# Shaping an antibody interface against glutamyl-tRNA amidotransferase

The starting design is an antibody Fv, with heavy (HC) and light (LC) variable domains, modelled against a bacterial glutamyl-tRNA amidotransferase, possibly just one domain of it. All structures and binding effects here are computed, and none has been measured.

Target: MRGLELNGNLLAVGATFARETTTSRSYRLWSIDDRHPAMVRVAQGGTTIAVEVWEVPAAGLAAIVLGEPRGLCVGKVCLADGEETLGVLGEPALCEGQREITEYGGWRAYLAARGTS

Starting design: VH: QVHLVQSGSELKKPGASVKVSCKASGYTFTGSTRKWVRQAPGQGLEWMGWINTDIGEQAYAQGFTGRFVFSLDTSVDTAFLEISSLKTEDTGIYYCATYRPQEYDPETGTFYSRLVWGRGTLVTVSS VL: QSVLTQPPSASGTPGQSVNISCSGSSSIIGRDRVYWYQQLPGTAPKLLIYRNDKRPSGVPDRFSGSKSDTSASLAISGLRSEDEADYYCATFDESEEDNLFGGGTKLTVL

Co-folded model of the target and the binder:
């Protein structure tokens, strides 16, 4: 089972990093109190978001799902090449009142930009 | 088991249009993406692009951003490729493909996905 | 014109090994996402190798993949007459947002 970037939990279940890629153009991104990102699929106004693909042992998937913060879920994510994979998505309600960071194109890019400002 | 059933071969003249269909049948819960590939006679494979069945997102490969249009009829699990203003160089076999459910690989302990392919639709454009 | 370059042909005799190369820039080959497809005459392509060197279930271990920063290789050991087919490398170019095929290699088993 492969997942998109999941905060620190991936190493705990023996997942290994596979590659960097981007989502399709249907995603927007929020910073949740600057603690973690939340990515939401949208019908309009989306863009590509930089993500990490990890190889996750099947036995570790349940632990990842149960360990996700409230407002994050696991669902199908469309990557830029058209492949669908499991990934972490944010519920729209989690993103209300939070800073949208879609313009940065990814969580790491946002953190890098925030560190210089 | 998922099968992709493509429409039959087409013979057209330059300037006409063609619409190739790609129906998913069998076990109907399949991947959302429908990819299209062209193969001209005696030539290699070319990715044309894809359409996603959940929200209709489309992506076209470079060189396919004009006369080639992907569409869907989700009520019958069918994707379409329409080619307008046909040229003789459009002659070829057009494949559709979709991702089947991810498969477990016991040697790596992980899942991977692979495409299920239709058998192709021959489109011949000649005057 | 393909940005992934394969030799147009390759050949071998039954029992031998053959390598089919696929060359490209480090930005597309070096991303650990090279796939190999086999296309038997008159049929749709079949996946042989995913993510550079991994075999899907049902593909025999005489098919193997490897890569460097600018080149990938499909190795076929113990050649059999049924291996006569066209072989394509494939990847995704992030900067152009394009799925890519190499030009294909026609393998003849003599």
């Amino acid at each position: 089972m492969r997942g998109l970037e999941l905060n620190g939990n991936l190493l705990a279940v023996g997942a290994t990093f596979a590659r960097e890629t981007t989502t399709s153009r249907s995603y927007r991104l929020w910073s949740i109190d600057d603690r973690h990102p939340a990515m939401v699929r949208v019908a309009q106004g989306g863009t590509t978001i930089a993500v990490e693909v990890w190889e996750v042992p099947a036995a570790g998937l349940a632990a990842i799902v149960l360990g996700e913060p409230r407002g994050l879920c696991v669902g199908k994510v469309c990557l830029a090449d058209g492949e669908e994979t499991l990934g972490v998505l944010g519920e729209p309600a989690l993103c209300e009142g939070q800073r949208e960071i879609t313009e940065y194109g990814g969580w790491r890019a946002y953190l890098a930009a925030r560190g210089t400002s | 088991q998922v099968h992709l059933v493509q429409s039959g071969s087409e013979l057209k003249k330059p300037g006409a249009s063609v619409k190739v269909s790609c129906k998913a049948s069998g076990y109907t819960f399949t991947g959302s993406t429908r990819k299209w590939v062209r193969q001209a006679p005696g030539q290699g494979l070319e990715w044309m692009g894809w359409i996603n069945t959940d929200i209709g997102e489309q992506a076209y490969a470079q060189g396919f951003t004009g006369r080639f249009v992907f569409s869907l009829d989700t009520s019958v699990d069918t994707a379409f490729l329409e080619i307008s203003s046909l040229k003789t160089e459009d002659t070829g076999i057009y494949y559709c493909a979709t991702y089947r459910p991810q498969e477990y690989d016991p040697e790596t302990g992980t899942f991977y996905s692979r495409l299920v392919w239709g058998r192709g639709t021959l489109v011949t454009v000649s005057s | 014109q393909s940005v992934l370059t394969q030799p147009p042909s390759a050949s071998g005799t039954p029992g031998q090994s053959v390598n089919i190369s696929c060359s490209g820039s480090s930005s597309i080959i070096g991303r650990d996402r090279v796939y190999w497809y086999q296309q038997l005459p008159g049929t749709a392509p079949k996946l042989l190798i995913y993510r550079n060197d991994k075999r899907p279930s049902g593909v025999p271990d005489r098919f193997s993949g490897s890569k460097s920063d600018t080149s990938a290789s499909l190795a076929i050991s113990g050649l059999r007459s049924e291996d006569e087919a066209d072989y394509y490398c494939a990847t995704f170019d992030e900067s152009e947002e394009d799925n890519l095929f190499g030009g294909g290699t026609k393998l003849t088993v003599l």

Numbering is sequential along each chain. Antibody residues carry HC or LC, and all others belong to the target.

The heavy chain covers the target's C78–E84 segment. HC W50 rests against S24, C78, D81 and G82, while HC N52 and HC S113 hydrogen-bond to E84 and E83, respectively. HC E57 reaches the S24–S26 loop and R41, and HC F111 touches helical A58. The light chain lies along R19–T22 and also meets R25, E55, A80 and D81.

A script chooses the mutations. Each variant is built on the current lead, the best design so far, and compared with it.

## HC Q58D and LC E97A

What happens when one chain gains an acid and the other loses one?

Result: The variant is favored by the calculation, and both mutations enter the current lead. LC A97 gives up the glutamate's salt bridge to target R25. In CDR-H2, where HC Q58 had no lasting contact, HC D58 engages R25 through both a salt bridge and a backbone hydrogen bond. HC E57 also pairs with R25, so this arginine may be better served from the heavy chain.

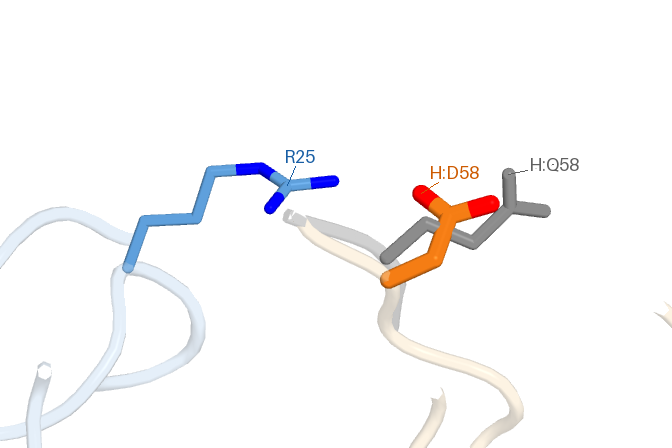
HC Q58D beside target R25, with the old side chain in gray, the new one in orange and target residues in blue. These views use one predicted model apiece and draw its polar contacts as dashes; a bond that most other predictions lack is treated as absent in the text.

## HC E57S, HC Y99M, LC Y35D and LC R51K

How does a serine in CDR-H2 fare alongside these other substitutions?

Result: A much weaker binder is expected. HC S57 only grazes the S24–S26 loop, losing the glutamate's hydrogen bonds and its salt bridges to R25 and R41. HC M99 largely loses the tyrosine's packing on E83. LC K51 keeps the salt bridge to E55, and LC position 35 stays out of steady contact. Shortening HC E57 is a plausible cause, though it is not tested alone.

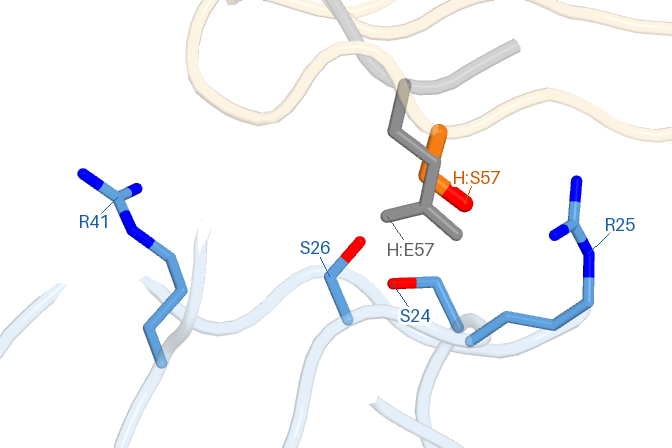
HC E57S with target S24, R25, S26 and R41.

## HC D58Y, HC F111W, LC R33T and LC K54S

What follows from adding aromatic bulk and removing charges?

Result: The calculation strongly disfavors this set. HC Y58 keeps the backbone bond to R25 but cannot form a salt bridge, and HC E57 loses its own bridge to that arginine. HC W111 merely brushes V56 and A58, where phenylalanine packed against A58. LC T33 removes a positive charge near R19, and LC position 54 has no steady contact either way. Any relief of repulsion seems outweighed by the losses.

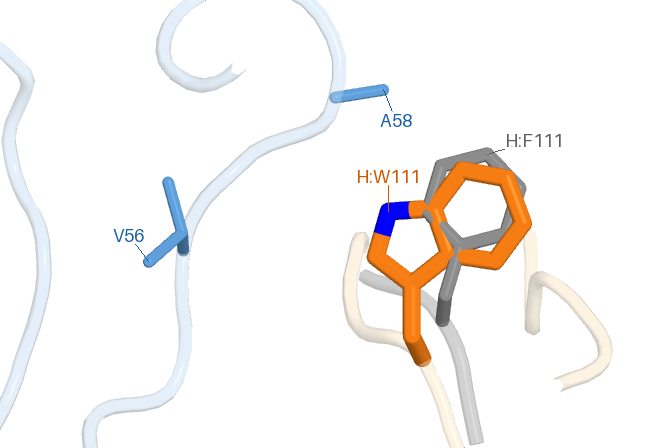
HC F111W near target V56 and A58.

## HC T30S and LC R51N

Does it matter if threonine and arginine give way to smaller polar residues?

Result: The computed outcome is essentially unchanged, so the current lead stays. HC S30 loses only a faint touch on K76. LC N51 gives up the salt bridge to E55 but also removes a like charge near R19, and these effects may cancel.

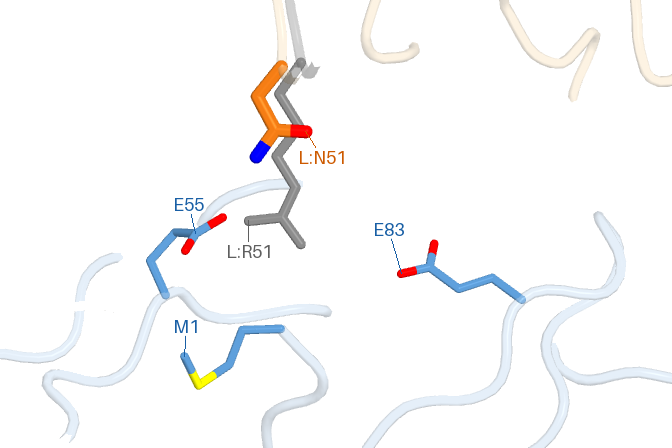
LC R51N with target M1, E55 and E83.

## HC E57A and HC G109D

What if CDR-H2 loses a carboxylate while CDR-H3 gains one?

Result: This pair is computed to be unfavorable. HC A57 retains just a slight contact with S26, without the glutamate's hydrogen bonds or salt bridges, and HC N52 loses its bond to R41. HC D109 preserves the glycine's backbone-to-backbone bond with A58. The visible losses therefore point toward HC position 57.

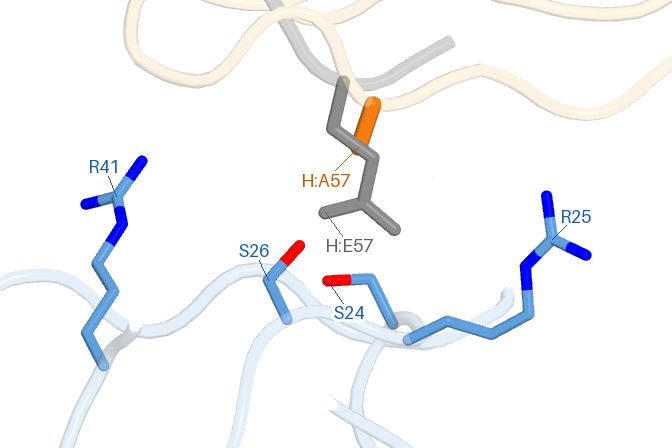
HC E57A with target S24, R25, S26 and R41.

## HC N52L, HC Y99F, HC S113A and LC N99F

Can nonpolar side chains stand in for polar ones?

Result: The variant is expected to bind far more weakly. HC L52 packs on C78 but forfeits hydrogen bonds to R41 and E84. HC A113 loses the bond to E83, and LC F99 still touches D81 but no longer bonds to its backbone. HC F99 packs on G82 and E83. Packing appears to be a poor substitute for hydrogen bonding on this charged surface.

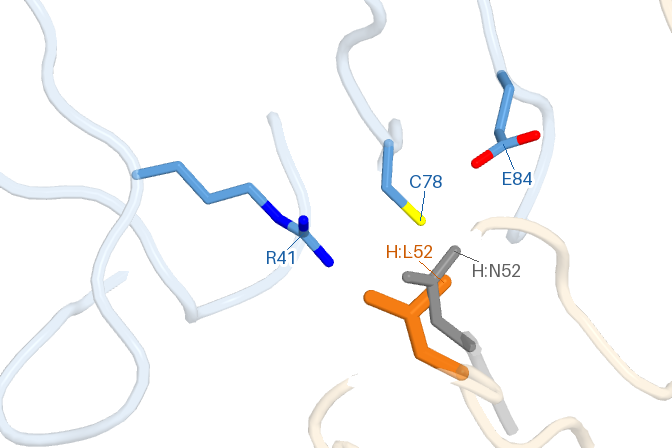
HC N52L among target R41, C78 and E84.

## HC Y99T, HC S113K, LC D32Y and LC R33N

How does the model respond to rearranged charges in CDR-H3 and CDR-L1?

Result: These mutations are computed to be highly unfavorable. HC T99 loses contact with E83. HC K113 might seem a natural partner for that acid, yet it bonds to the E84 backbone instead. LC Y32 trades a salt bridge with R19 for packing, LC N33 only skims A18 and R19, and LC E94 lets go of T21. A new salt bridge from LC R31 to E20 apparently cannot compensate.

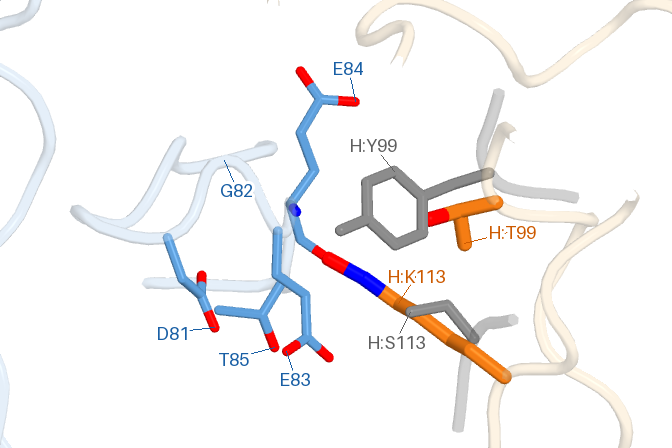
HC S113K and HC Y99T beside target D81 through T85.

## LC R51I and LC E94D

What comes of replacing an arginine with isoleucine and shortening an acid?

Result: The calculation shows no clear preference, and neither mutation is kept. LC D94 packs on T21 and hydrogen-bonds to it, just as glutamate does. LC I51 loses both the attraction to E55 and the repulsion from R19, again suggesting that this arginine offers little net benefit.

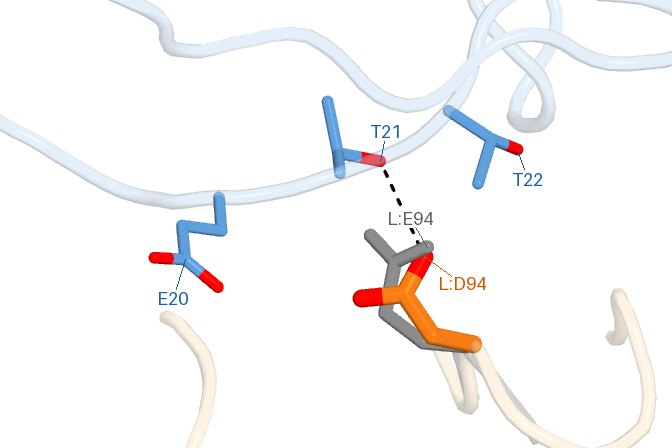
LC E94D near target E20, T21 and T22.

## HC W50F and HC E57T

What do smaller side chains do in CDR-H2?

Result: The pair is heavily disfavored by the calculation. HC F50 still covers C78, D81 and G82 but no longer reaches S24. HC T57 makes only glancing contact with S24–S26 and has no charge for R25 or R41. Both mutations withdraw from the same target loop, and their shares of the loss cannot be separated.

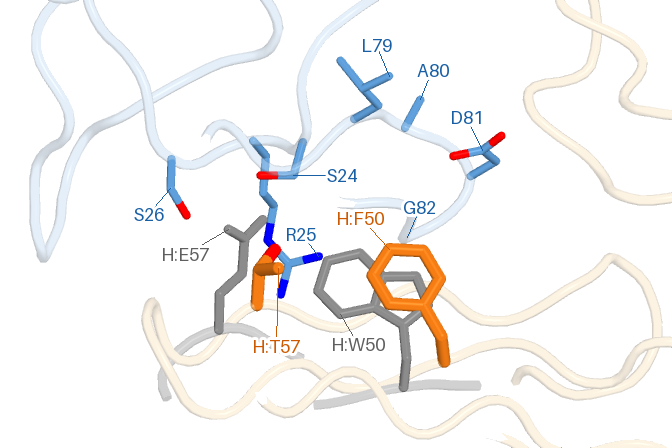
HC W50F and HC E57T with target S24–S26 and L79–G82.

## HC Y99D, HC Q102G, HC G109K and HC S113N

How does a broad rewrite of CDR-H3 perform?

Result: A stronger binder is expected, and all these mutations pass into the current lead. HC N113 keeps the hydrogen bond to E83 and adds one to the E84 backbone, while HC T110 gains a bond to E55. HC K109 preserves the backbone link to A58, and HC G102 sheds only marginal contacts. The new bonds may explain the gain. The contacts suggest no benefit from HC D99, which gives up packing on E83 and sits beside target acids.

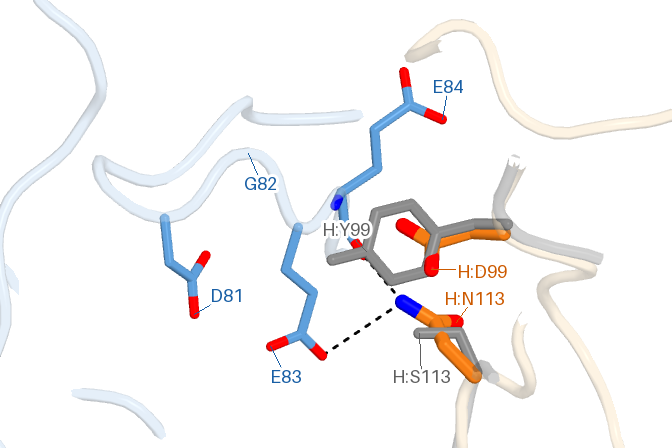
HC Y99D and HC S113N with target D81, G82, E83 and E84.

## HC G31S, HC I55V, HC P101L and LC E94N

What is the effect of modest substitutions spread over several loops?

Result: This combination is computed to be favorable and becomes the current lead. HC S31 supplies a hydroxyl that bonds to E84, and HC L101 packs on K76, which proline hardly reached. HC V55 shifts its packing from R41 to A43. LC N94 maintains the T21 contacts without a charge. The additions seem to outweigh losses elsewhere, including the salt bridge from HC E57 to R41.

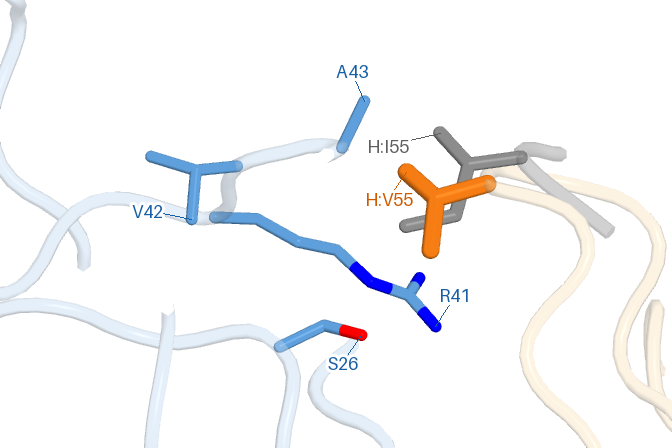
HC I55V near target S26, R41, V42 and A43.

## HC N52F, HC L101D, HC K109I and LC R33E

What happens when a new aromatic ring accompanies several changes of charge?

Result: The variant is strongly disfavored by the calculation, and the antibody shifts on the target. HC F52 packs on C78 and G82–E84 but cannot make the asparagine's bonds to R41 and E84. HC S31 and HC S32 also lose their bonds to E84. HC D101 leaves K76 despite its complementary charge, and HC I109 swaps its backbone bond with A58 for packing. LC E33 pairs with R19 instead of E55. Disruption around E84 is one likely contributor.

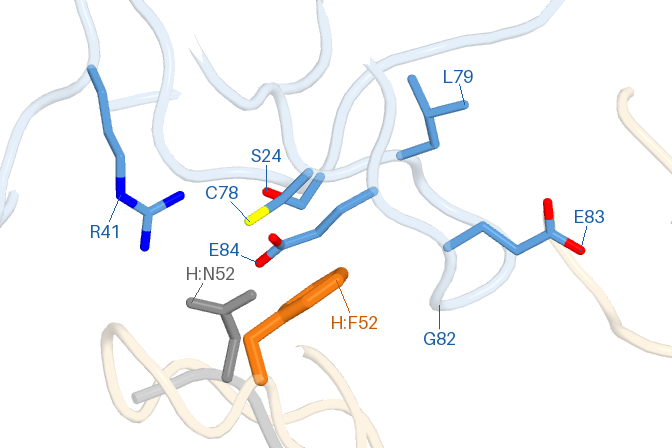
HC N52F with target S24, R41, C78, L79 and G82–E84.

## HC N52H and LC F92I

Can histidine replace asparagine while isoleucine replaces phenylalanine?

Result: This variant is expected to be a weaker binder. HC H52 keeps the bonds to R41 and E84 and adds packing, so its contacts do not explain the decline. LC I92 touches D81 but loses A80, and LC D32 stops packing on R19. The cost may lie in the light chain, though the pair leaves that uncertain.

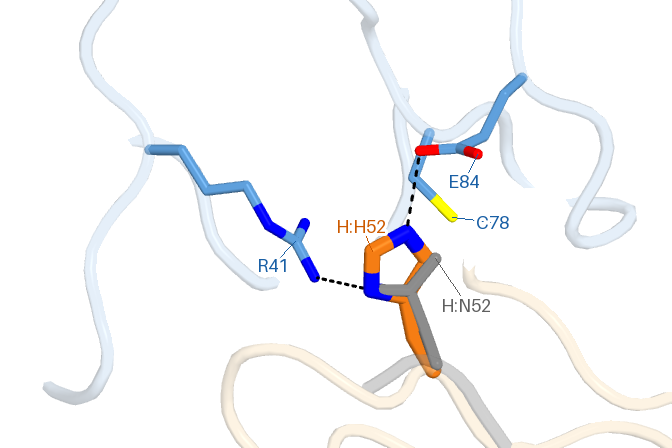
HC N52H among target R41, C78 and E84.

## HC F111I, HC N113I, LC R33W and LC Y35E

How do isoleucines in CDR-H3 combine with tryptophan and glutamate in CDR-L1?

Result: The combination is computed to be very unfavorable. HC I111 loses the ring's packing on A58 and L61, and HC I113 cannot make the bonds to E83 and E84. LC W33 spreads over A18, R19, V53 and E55 but forfeits the E55 salt bridge. LC E35 finds no steady partner. The wider packing apparently fails to offset these losses.

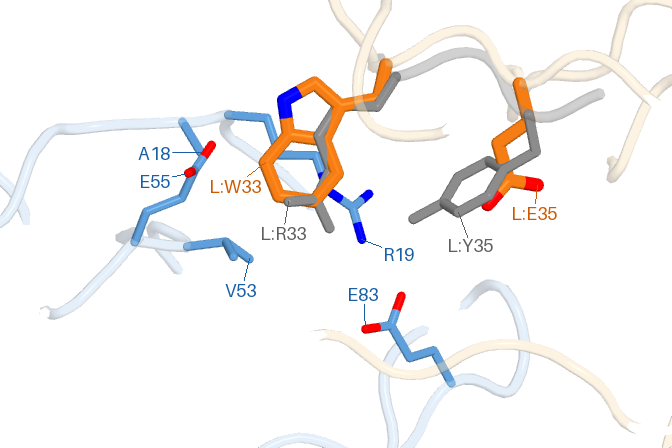
LC R33W and LC Y35E with target A18, R19, V53, E55 and E83.

## The final design

The best design carries HC G31S, I55V, Q58D, Y99D, P101L, Q102G, G109K and S113N, plus LC E94N and E97A. It is expected to be a much stronger binder than the start, and its interface is modelled with confidence.

Final design: VH: QVHLVQSGSELKKPGASVKVSCKASGYTFTSSTRKWVRQAPGQGLEWMGWINTDVGEDAYAQGFTGRFVFSLDTSVDTAFLEISSLKTEDTGIYYCATDRLGEYDPETKTFYNRLVWGRGTLVTVSS VL: QSVLTQPPSASGTPGQSVNISCSGSSSIIGRDRVYWYQQLPGTAPKLLIYRNDKRPSGVPDRFSGSKSDTSASLAISGLRSEDEADYYCATFDNSEADNLFGGGTKLTVL

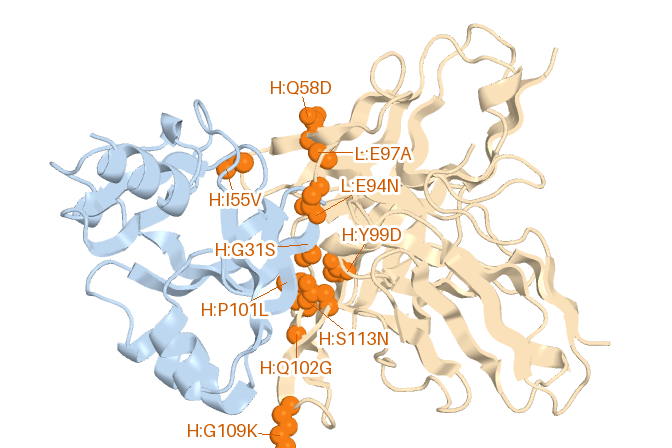
The final complex, with the target in pale blue, the binder in pale orange and side chains that differ from the start as orange spheres.

## What this target wants from a binder

Because mutations come in groups, these preferences are inferences. The predictions favor compact hydrogen-bonding side chains around target E83 and E84: serine at HC 31 and asparagine at HC 52 and HC 113. At the S24–S26 loop they favor the reach and charge of HC E57, supported by HC D58, which in the final model holds R25 through its backbone.

Packing is favored at particular spots: HC W50 across S24, C78, D81 and G82, HC F111 on A58 and L61, HC L101 on K76, and LC F92 on A80 and D81. In the light chain, LC D32 offers an acid to R19 and LC N99 an amide to the D81 backbone. LC 94 accepts an acid or an amide beside T21, and LC 51 tolerates losing its charge.

The calculations argue against shortening HC E57, replacing the aromatic packing residues, or putting nonpolar side chains at HC 52 and HC 113. They also give no support to adding bulk or an opposite charge at the expense of existing hydrogen bonds.